# Editing a minibinder against a Caudoviricetes coil containing protein

The target was a coil containing protein from unclassified Caudoviricetes, or possibly one domain of it.

Target sequence: MSKDYKITTNIPHFNLTRFSGGISKGVCLNITKYVSYYESHGLRLTYKEVLQLKESMINFLRNNKGSEEACYQLEKGFTLETKHVKTLITDLHIYLNDPIHK

Starting minibinder: SLSAEEIIDLLVHIFGDPGYSEEQKLRRAIAVIRSQPDRFSRSERREIERLVRRAGPSPSSLTQVRALVRRLA

Co-folded model of the target and the binder:
């Protein structure tokens, strides 16, 4: 397995890491936001779920065109402002386009 | 798939982010272009990628990339 499990992101307090989902799920993505020393939000996503997330965020941008006040809900209590949605979409392309999935 | 305007918006966002190195900006820009096989042919993607690599993430290179994306899309 690759020793490089991290995907560099500029979203403050976010950590994106790849991990093995075993034979059935392949290489998955863990998205973590550290809220404080003792509190974090986390999502563990398969390739297909990352693709669905990307499409959902694109639809959010389309539905809220031009509004920097809108926030995207990744999960309950796990929100992302519009500029960080754009950043995350570009980070997800790095994960999705990795040849390790093929 | 993304519209030309949406692709350009993502590219502007990538190139305007001071937290990414030049190499990281190039990788992300190329990944956005490669994610759009329905919008760009293989040769068109290579043309955009060459422009991005040659000019780097400068404001002038972004203007050229923007014009090319609009023309090809």
């Amino acid at each position: 397995m690759s020793k490089d499990y991290k995907i560099t992101t500029n979203i403050p307090h976010f950590n994106l890491t790849r991990f093995s989902g075993g034979i059935s799920k392949g290489v998955c993505l863990n998205i973590t936001k550290y809220v404080s020393y003792y509190e974090s939000h986390g999502l563990r996503l398969t390739y297909k779920e990352v693709l669905q997330l990307k499409e959902s965020m694109i639809n959010f941008l389309r539905n809220n065109k031009g509004s920097e006040e809108a926030c995207y809900q990744l999960e309950k209590g796990f929100t992302l402002e519009t500029k960080h949605v754009k950043t995350l979409i570009t980070d997800l392309h790095i994960y999705l386009n990795d040849p390790i999935h093929k | 798939s993304l519209s030309a305007e949406e692709i350009i918006d993502l590219l502007v966002h990538i190139f305007g982010d001071p937290g990414y190195s030049e190499e990281q900006k190039l990788r992300r820009a190329i990944a956005v272009i490669r994610s759009q096989p329905d919008r760009f042919s293989r040769s068109e993607r290579r043309e955009i990628e060459r422009l991005v690599r040659r000019a780097g993430p400068s404001p002038s290179s972004l203007t050229q990339v923007r014009a090319l994306v609009r023309r090809l899309a």

All the structures and effects described here came from computational prediction and assessment of the interface, with nothing measured.

1. We began with Leu10Ser+Arg27Lys+Ala31Ser, which greatly reduced predicted binding relative to the starting design, our first reference. Leu10, in the binder's first helix, had rested against target Lys86 and Ile89. In the second helix, Arg27 had leaned on target Ile94, and Ala31 on target His93. The candidate had no reliable placement on the target. Serine offers little nonpolar surface, so losing the leucine was a plausible cause, though the three edits could not be separated.

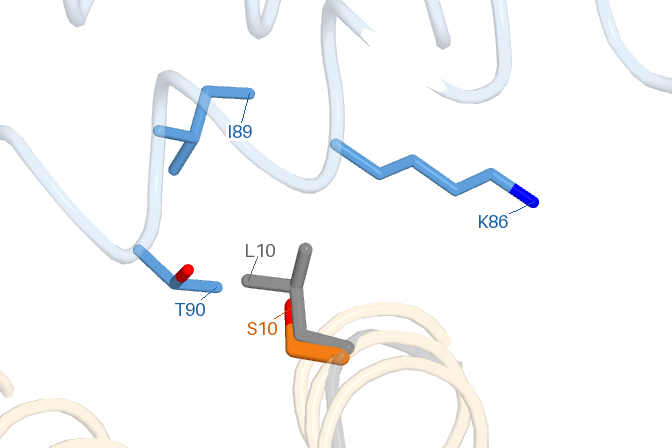
Leu10Ser overlaid on the reference pose near target Lys86, Ile89 and Thr90, with the old side chain gray, the new one orange and target residues blue. These views use one predicted model apiece and draw its polar contacts as dashes; some don't hold up in repeat predictions, and the text doesn't count them.

2. With Glu6Leu+Leu10Pro+Val32Ile, predicted binding fell sharply, and no dependable complex emerged. Binder Glu6, in the first helix, had formed a salt bridge with target Arg62, which leucine cannot do. Proline lacks the backbone hydrogen that a helix needs, so it may have distorted the binder at position 10. Binder Val32 had only grazed target Thr90 and His93.

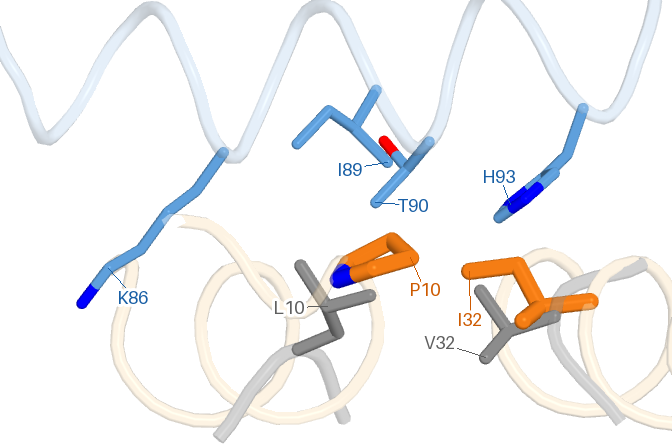
Leu10Pro and Val32Ile superimposed on the reference pose, with target Lys86, Ile89, Thr90 and His93.

3. Asp17Arg+Arg27Ile+Arg28Leu also left predicted binding much reduced. Asp17, in the loop between the binder's first two helices, had hydrogen-bonded to target Asn10. Binder Arg28 had made a salt bridge with target Asp91 and a hydrogen bond to the Thr8 backbone, while lying against Thr90 and Ile94. Nonpolar side chains at 27 and 28 might have suited target Ile94, but could supply no such bonds, and the candidate found no convincing pose.

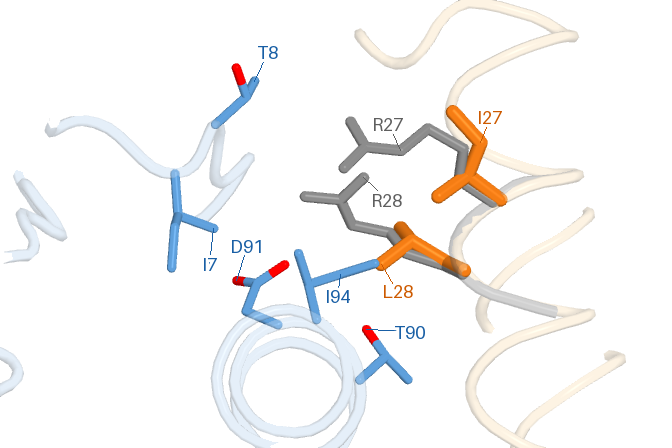
Arg28Leu and Arg27Ile placed on the reference pose beside target Ile7, Thr8, Thr90, Asp91 and Ile94.

4. Next came Ser3Thr+Ser35Gly, and predicted binding improved. Near the binder's N-terminus, position 3 went from having no steady contact to brushing target Arg62. In the second helix, Ser35 had touched and hydrogen-bonded to target His93, whereas glycine only skimmed Lys54, His93 and Asn97. Meanwhile binder Ala31 gained packing against target Ile94. Removing the serine side chain may have let the helix settle more snugly, although neither edit was tested alone. Both were carried forward in the new reference.

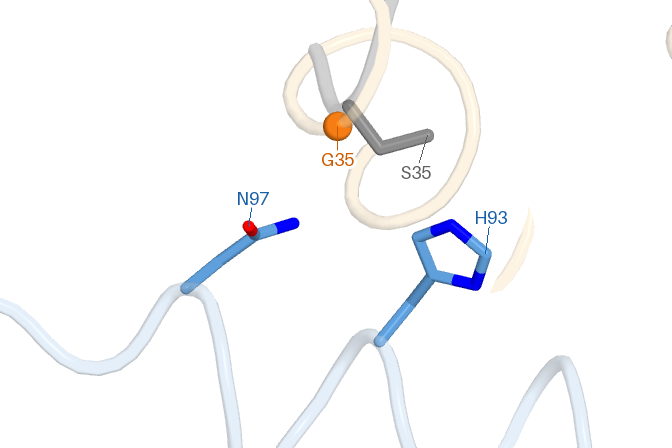
Ser35Gly shown with target His93 and Asn97.

5. For Glu6Ile+Asp9Tyr+Gly19Tyr, predicted binding was far below that of the reference. The binder's first helix gave up two acids that had paired with target bases, Glu6 with Arg62 and Asp9 with Lys86. A large ring also replaced Gly19, which had lightly touched target Asn10 from the binder's loop. The candidate could not be placed with confidence, and either lost charge pairing or crowding of the loop could have been responsible.

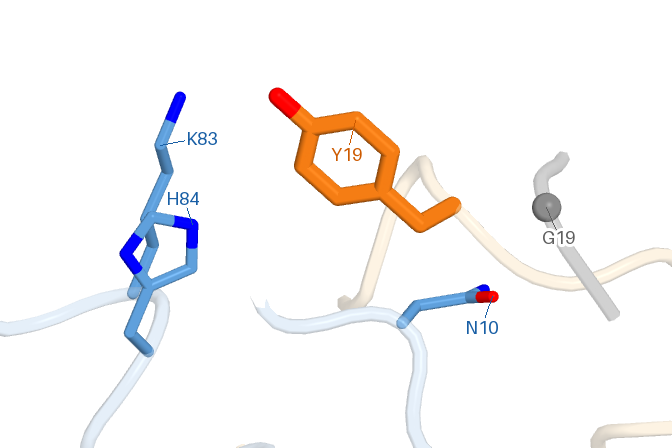
Gly19Tyr overlaid on the reference pose, with target Asn10, Lys83 and His84.

6. Leu10Trp+Arg28Ser brought a large reduction in predicted binding, with no trustworthy pose. Serine was too short and lacked the charge to reproduce the links from binder Arg28 to target Thr8, Asp91 and Ile94. Tryptophan kept position 10 hydrophobic, but its broad, rigid ring may not have fitted where leucine had met target Lys86 and Ile89.

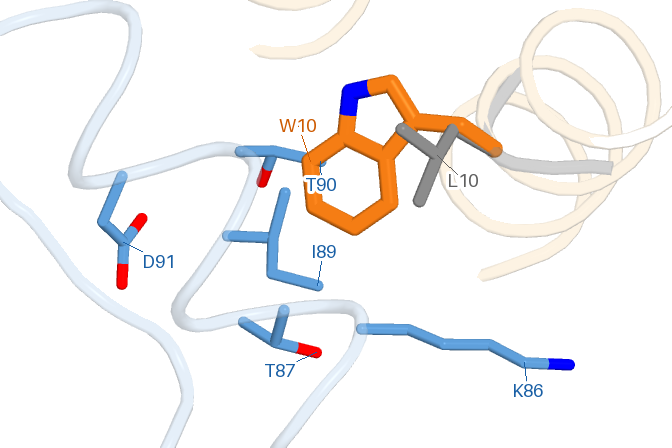
Leu10Trp superimposed on the reference pose among target Lys86, Thr87, Ile89, Thr90 and Asp91.

7. Predicted binding dropped steeply with Glu6Trp+Asp17Thr+Val32Tyr. The binder lost the acid that paired with target Arg62, and the aspartate that bonded to target Asn10. Its compact Val32, which sat against target Thr90 in this reference, became a much larger aromatic residue. With no reliable complex to inspect, we could not tell whether lost polar contacts or added bulk mattered more.

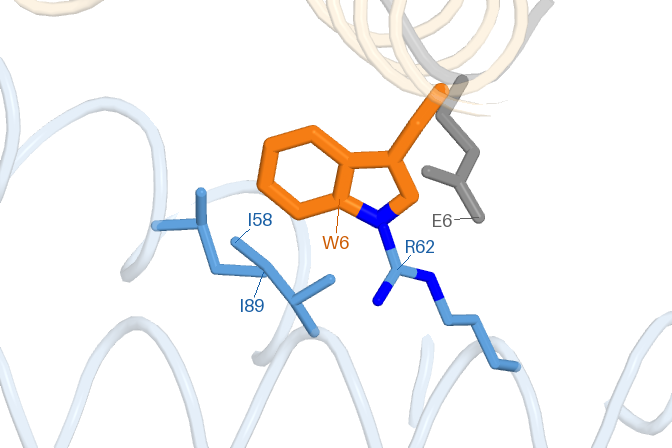
Glu6Trp placed on the reference pose near target Ile58, Arg62 and Ile89.

8. His13Tyr+Val32His reduced predicted binding greatly. In the binder's first helix, His13 had lain against target Lys83 and Lys86 and hydrogen-bonded to Thr87 and to the backbones of Lys83 and Thr87. Tyrosine retained most of this and added packing on Thr87, but lost the bond to its backbone. Position 32 switched from target Thr90 to His93. Elsewhere, binder Asp9 lost its salt bridge to target Lys86, and binder Leu10 and Arg28 came away from target Ile89 and Ile94, respectively. The larger side chains may have fitted locally at the expense of the surrounding interface.

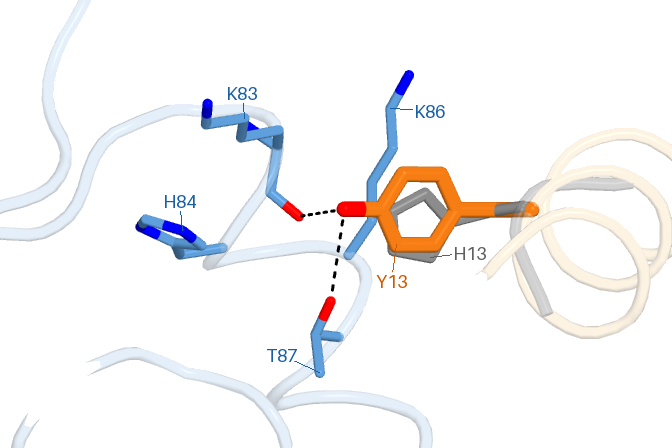
His13Tyr shown with target Lys83, His84, Lys86 and Thr87.

9. Tyr20Thr+Arg28Ser left predicted binding essentially unchanged. From the binder's loop, Tyr20 had touched target Thr9, Asn10 and Thr87, with hydrogen bonds to Asp91 and the Asn10 backbone. Threonine kept only the packing on Asn10. Binder Ser28 merely brushed target Thr90 and Ile94, without arginine's salt bridge or hydrogen bond. The contacts did not explain why such losses cost so little. Since Arg28Ser was tolerated here, suspicion for candidate 6 shifted toward Leu10Trp. We kept the existing reference.

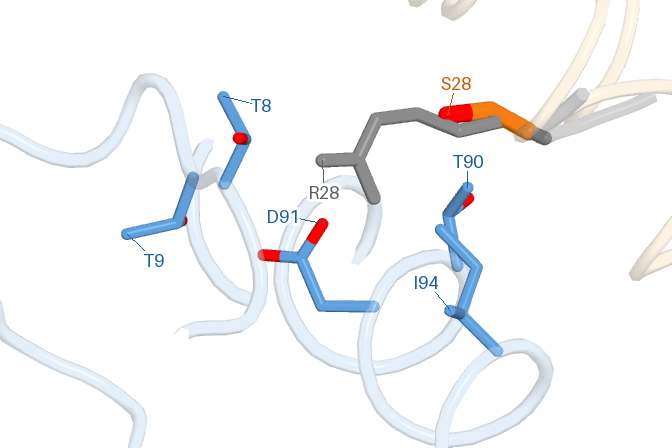
Arg28Ser shown with target Thr8, Thr9, Thr90, Asp91 and Ile94.

10. With Leu10Glu+Gly19Arg, predicted binding was severely reduced and the pose was uncertain. Glutamate might in principle have paired with target Lys86, but it put a charge where binder Leu10 had covered the nonpolar target Ile89. Arginine added length and charge to the binder's loop beside target Asn10. Either could have hurt, though the result fitted a preference for a medium-sized hydrophobic residue at position 10.

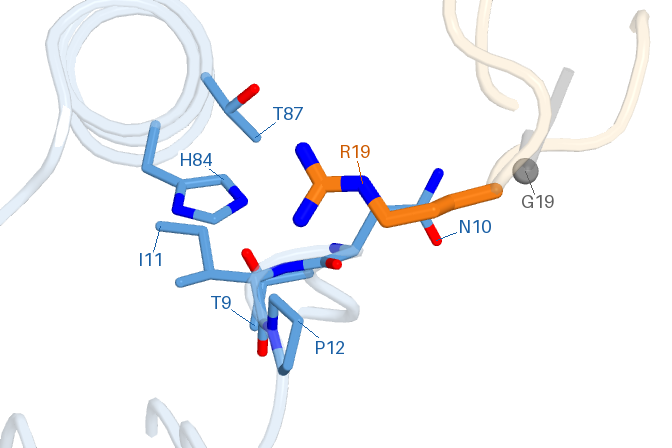
Gly19Arg overlaid on the reference pose, with target Thr9, Asn10, Ile11, Pro12, His84 and Thr87.

11. Glu6Leu+Gly19Phe+Tyr20Leu gave much weaker predicted binding, and no credible arrangement of the two proteins. The edits removed the acid facing target Arg62, enlarged the glycine beside target Asn10 and took away the hydroxyl that could bond to target Asp91. Because candidate 9 had managed without binder Tyr20, the other two edits looked likelier causes, although leucine need not behave like threonine.

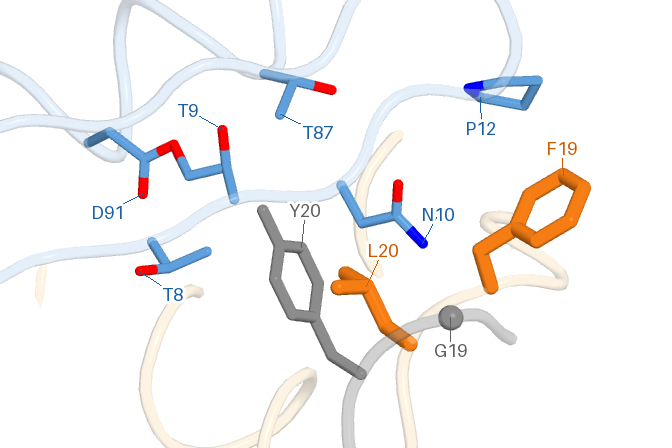
Tyr20Leu and Gly19Phe shown with target Thr8, Thr9, Asn10, Pro12, Thr87 and Asp91.

12. Glu22Pro+Gln24Glu+Thr63Pro improved predicted binding. Position 22, at the start of the binder's second helix, and position 63, in its fourth, had no steady target contact before or after. Position 24 grazed target Thr8 as either glutamine or glutamate. The contacts therefore offered no explanation. Proline restricts the backbone, and both proline and acidic residues often suit a helix's first turn, so an effect on the binder's own shape was possible. All three edits passed into the new reference.

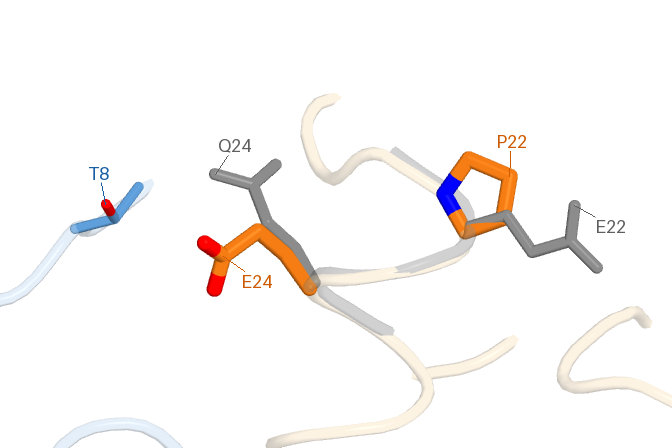
Gln24Glu and Glu22Pro shown with target Thr8.

13. Against this reference, Tyr20Asn+Arg27Glu reduced predicted binding. Binder Asn20 made only faint contact with target Asn10, giving up tyrosine's wider packing and hydrogen bonds. Binder Glu27 still lay against target Ile94, while binder His13 lost its bond to the target Lys83 backbone. Threonine had been tolerated at position 20, so the absence of tyrosine was probably not the whole story. Asparagine's poorer packing or the charge reversal at 27 may have contributed.

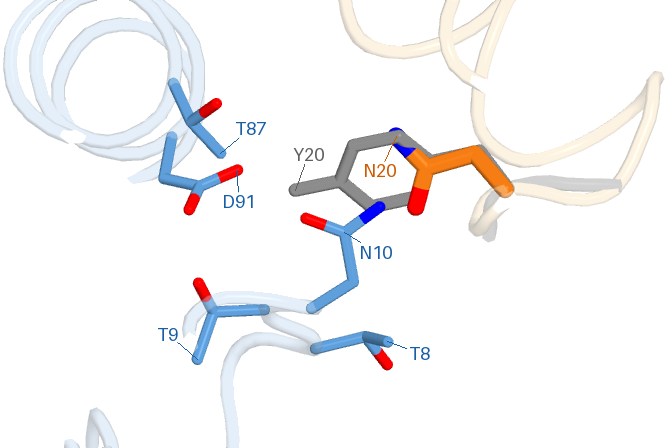
Tyr20Asn shown with target Thr8, Thr9, Asn10, Thr87 and Asp91.

14. After Gly19Ala+Tyr20Glu+Glu24Gln, predicted binding was about the same. Binder Ala19 lost the backbone hydrogen bond that glycine made to target Asn10 in this reference, and Glu20 retained only packing on that residue. The restored Gln24 hydrogen-bonded to the target Thr8 backbone. Binder Arg28 gained a hydrogen bond to target Thr90 but left Ile94, and binder Leu10 lost its packing on target Ile89 and Thr90. The new polar contacts may have offset the losses. The reference stayed as it was.

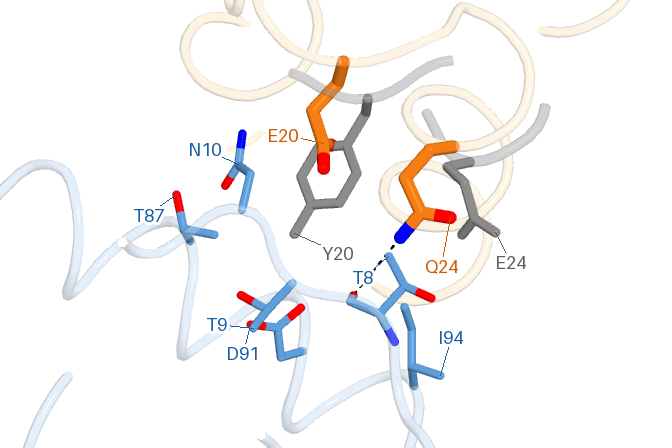
Tyr20Glu and Glu24Gln shown with target Thr8, Thr9, Asn10, Thr87, Asp91 and Ile94.

15. Tyr20Phe+Arg28Glu caused a large fall in predicted binding, leaving no reliable pose. Both binder positions had engaged target Asp91. Phenylalanine kept the ring but lacked the hydroxyl, and glutamate put a negative charge where arginine had formed the salt bridge. Candidate 9 had lost both interactions at little cost, so repulsion from Asp91 seemed a better explanation than missing bonds alone.

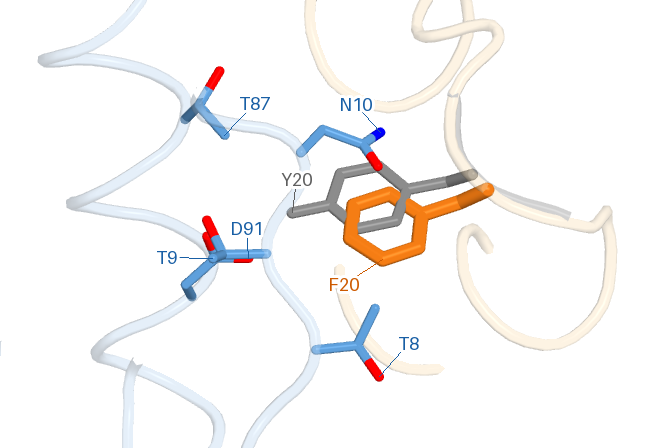
Tyr20Phe superimposed on the reference pose near target Thr8, Thr9, Asn10, Thr87 and Asp91.

16. Glu6Lys+Val32Ile reduced predicted binding heavily, and this candidate could not be positioned reliably either. Lysine set a positive charge opposite target Arg62, probably turning attraction into repulsion. Isoleucine added just one carbon to binder Val32, which now rested on target His93. The charge reversal was the more obvious suspect, but Val32Ile had also been part of candidate 2 and could not be cleared.

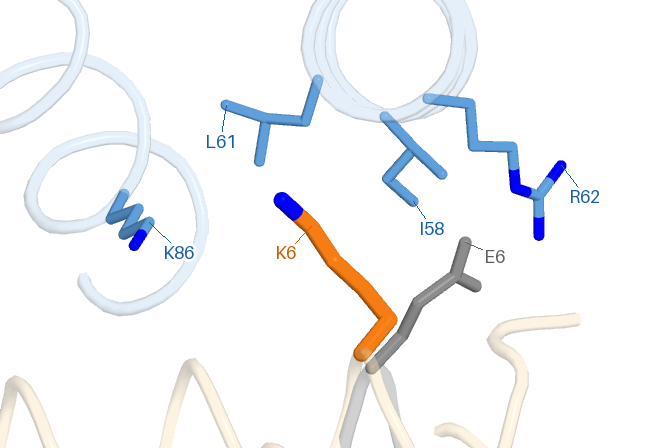
Glu6Lys placed on the reference pose beside target Ile58, Leu61, Arg62 and Lys86.

The best design overall was candidate 12, which combined Ser3Thr+Ser35Gly with Glu22Pro+Gln24Glu+Thr63Pro. Its predicted binding was greatly improved over the start, and its interface was modelled with confidence.

Final minibinder: SLTAEEIIDLLVHIFGDPGYSPEEKLRRAIAVIRGQPDRFSRSERREIERLVRRAGPSPSSLPQVRALVRRLA

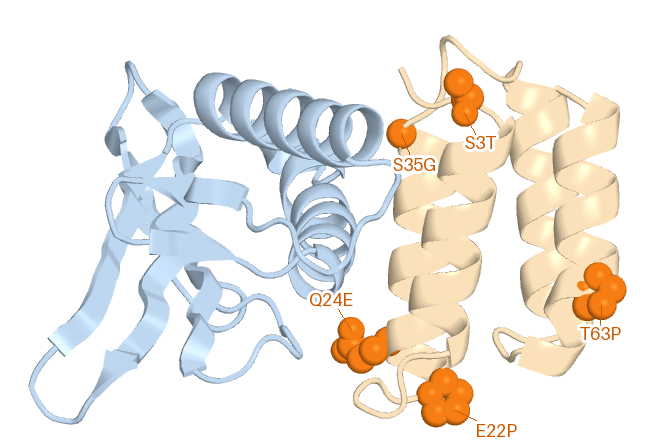
The whole final complex, with the target pale blue, the binder pale orange and side chains that differ from the start as orange spheres.

So what did this target want from a binder? Every candidate combined edits, so the lessons for single positions remain inferences. Along the binder's first helix, the predictions favored an acid at position 6 facing target Arg62, leucine at 10 against Ile89 and Thr90, and histidine at 13 bonding to Lys83 and Thr87. Every candidate that altered one of these had greatly reduced predicted binding. Binder Leu2 and Ile14 added nonpolar contacts with target Ile58 and Thr90.

In the binder's loop, the predictions favored Asp17 and a small residue at 19, both beside target Asn10. Tyr20 and Arg28 engaged target Asp91, yet some polar replacements were tolerated. Along the second helix, the favored arrangement had Arg27 on target Ile94 and compact residues at 31, 32 and 35 near target His93. The gains came from edits at the margins of the interface or away from it, with the central side chains left intact.

The predictions argued against removing or reversing the charge at binder position 6, and against small, charged, very bulky or helix-breaking residues at 10. They also disfavored large side chains at 19 and 32, and an acid at 28 opposite target Asp91.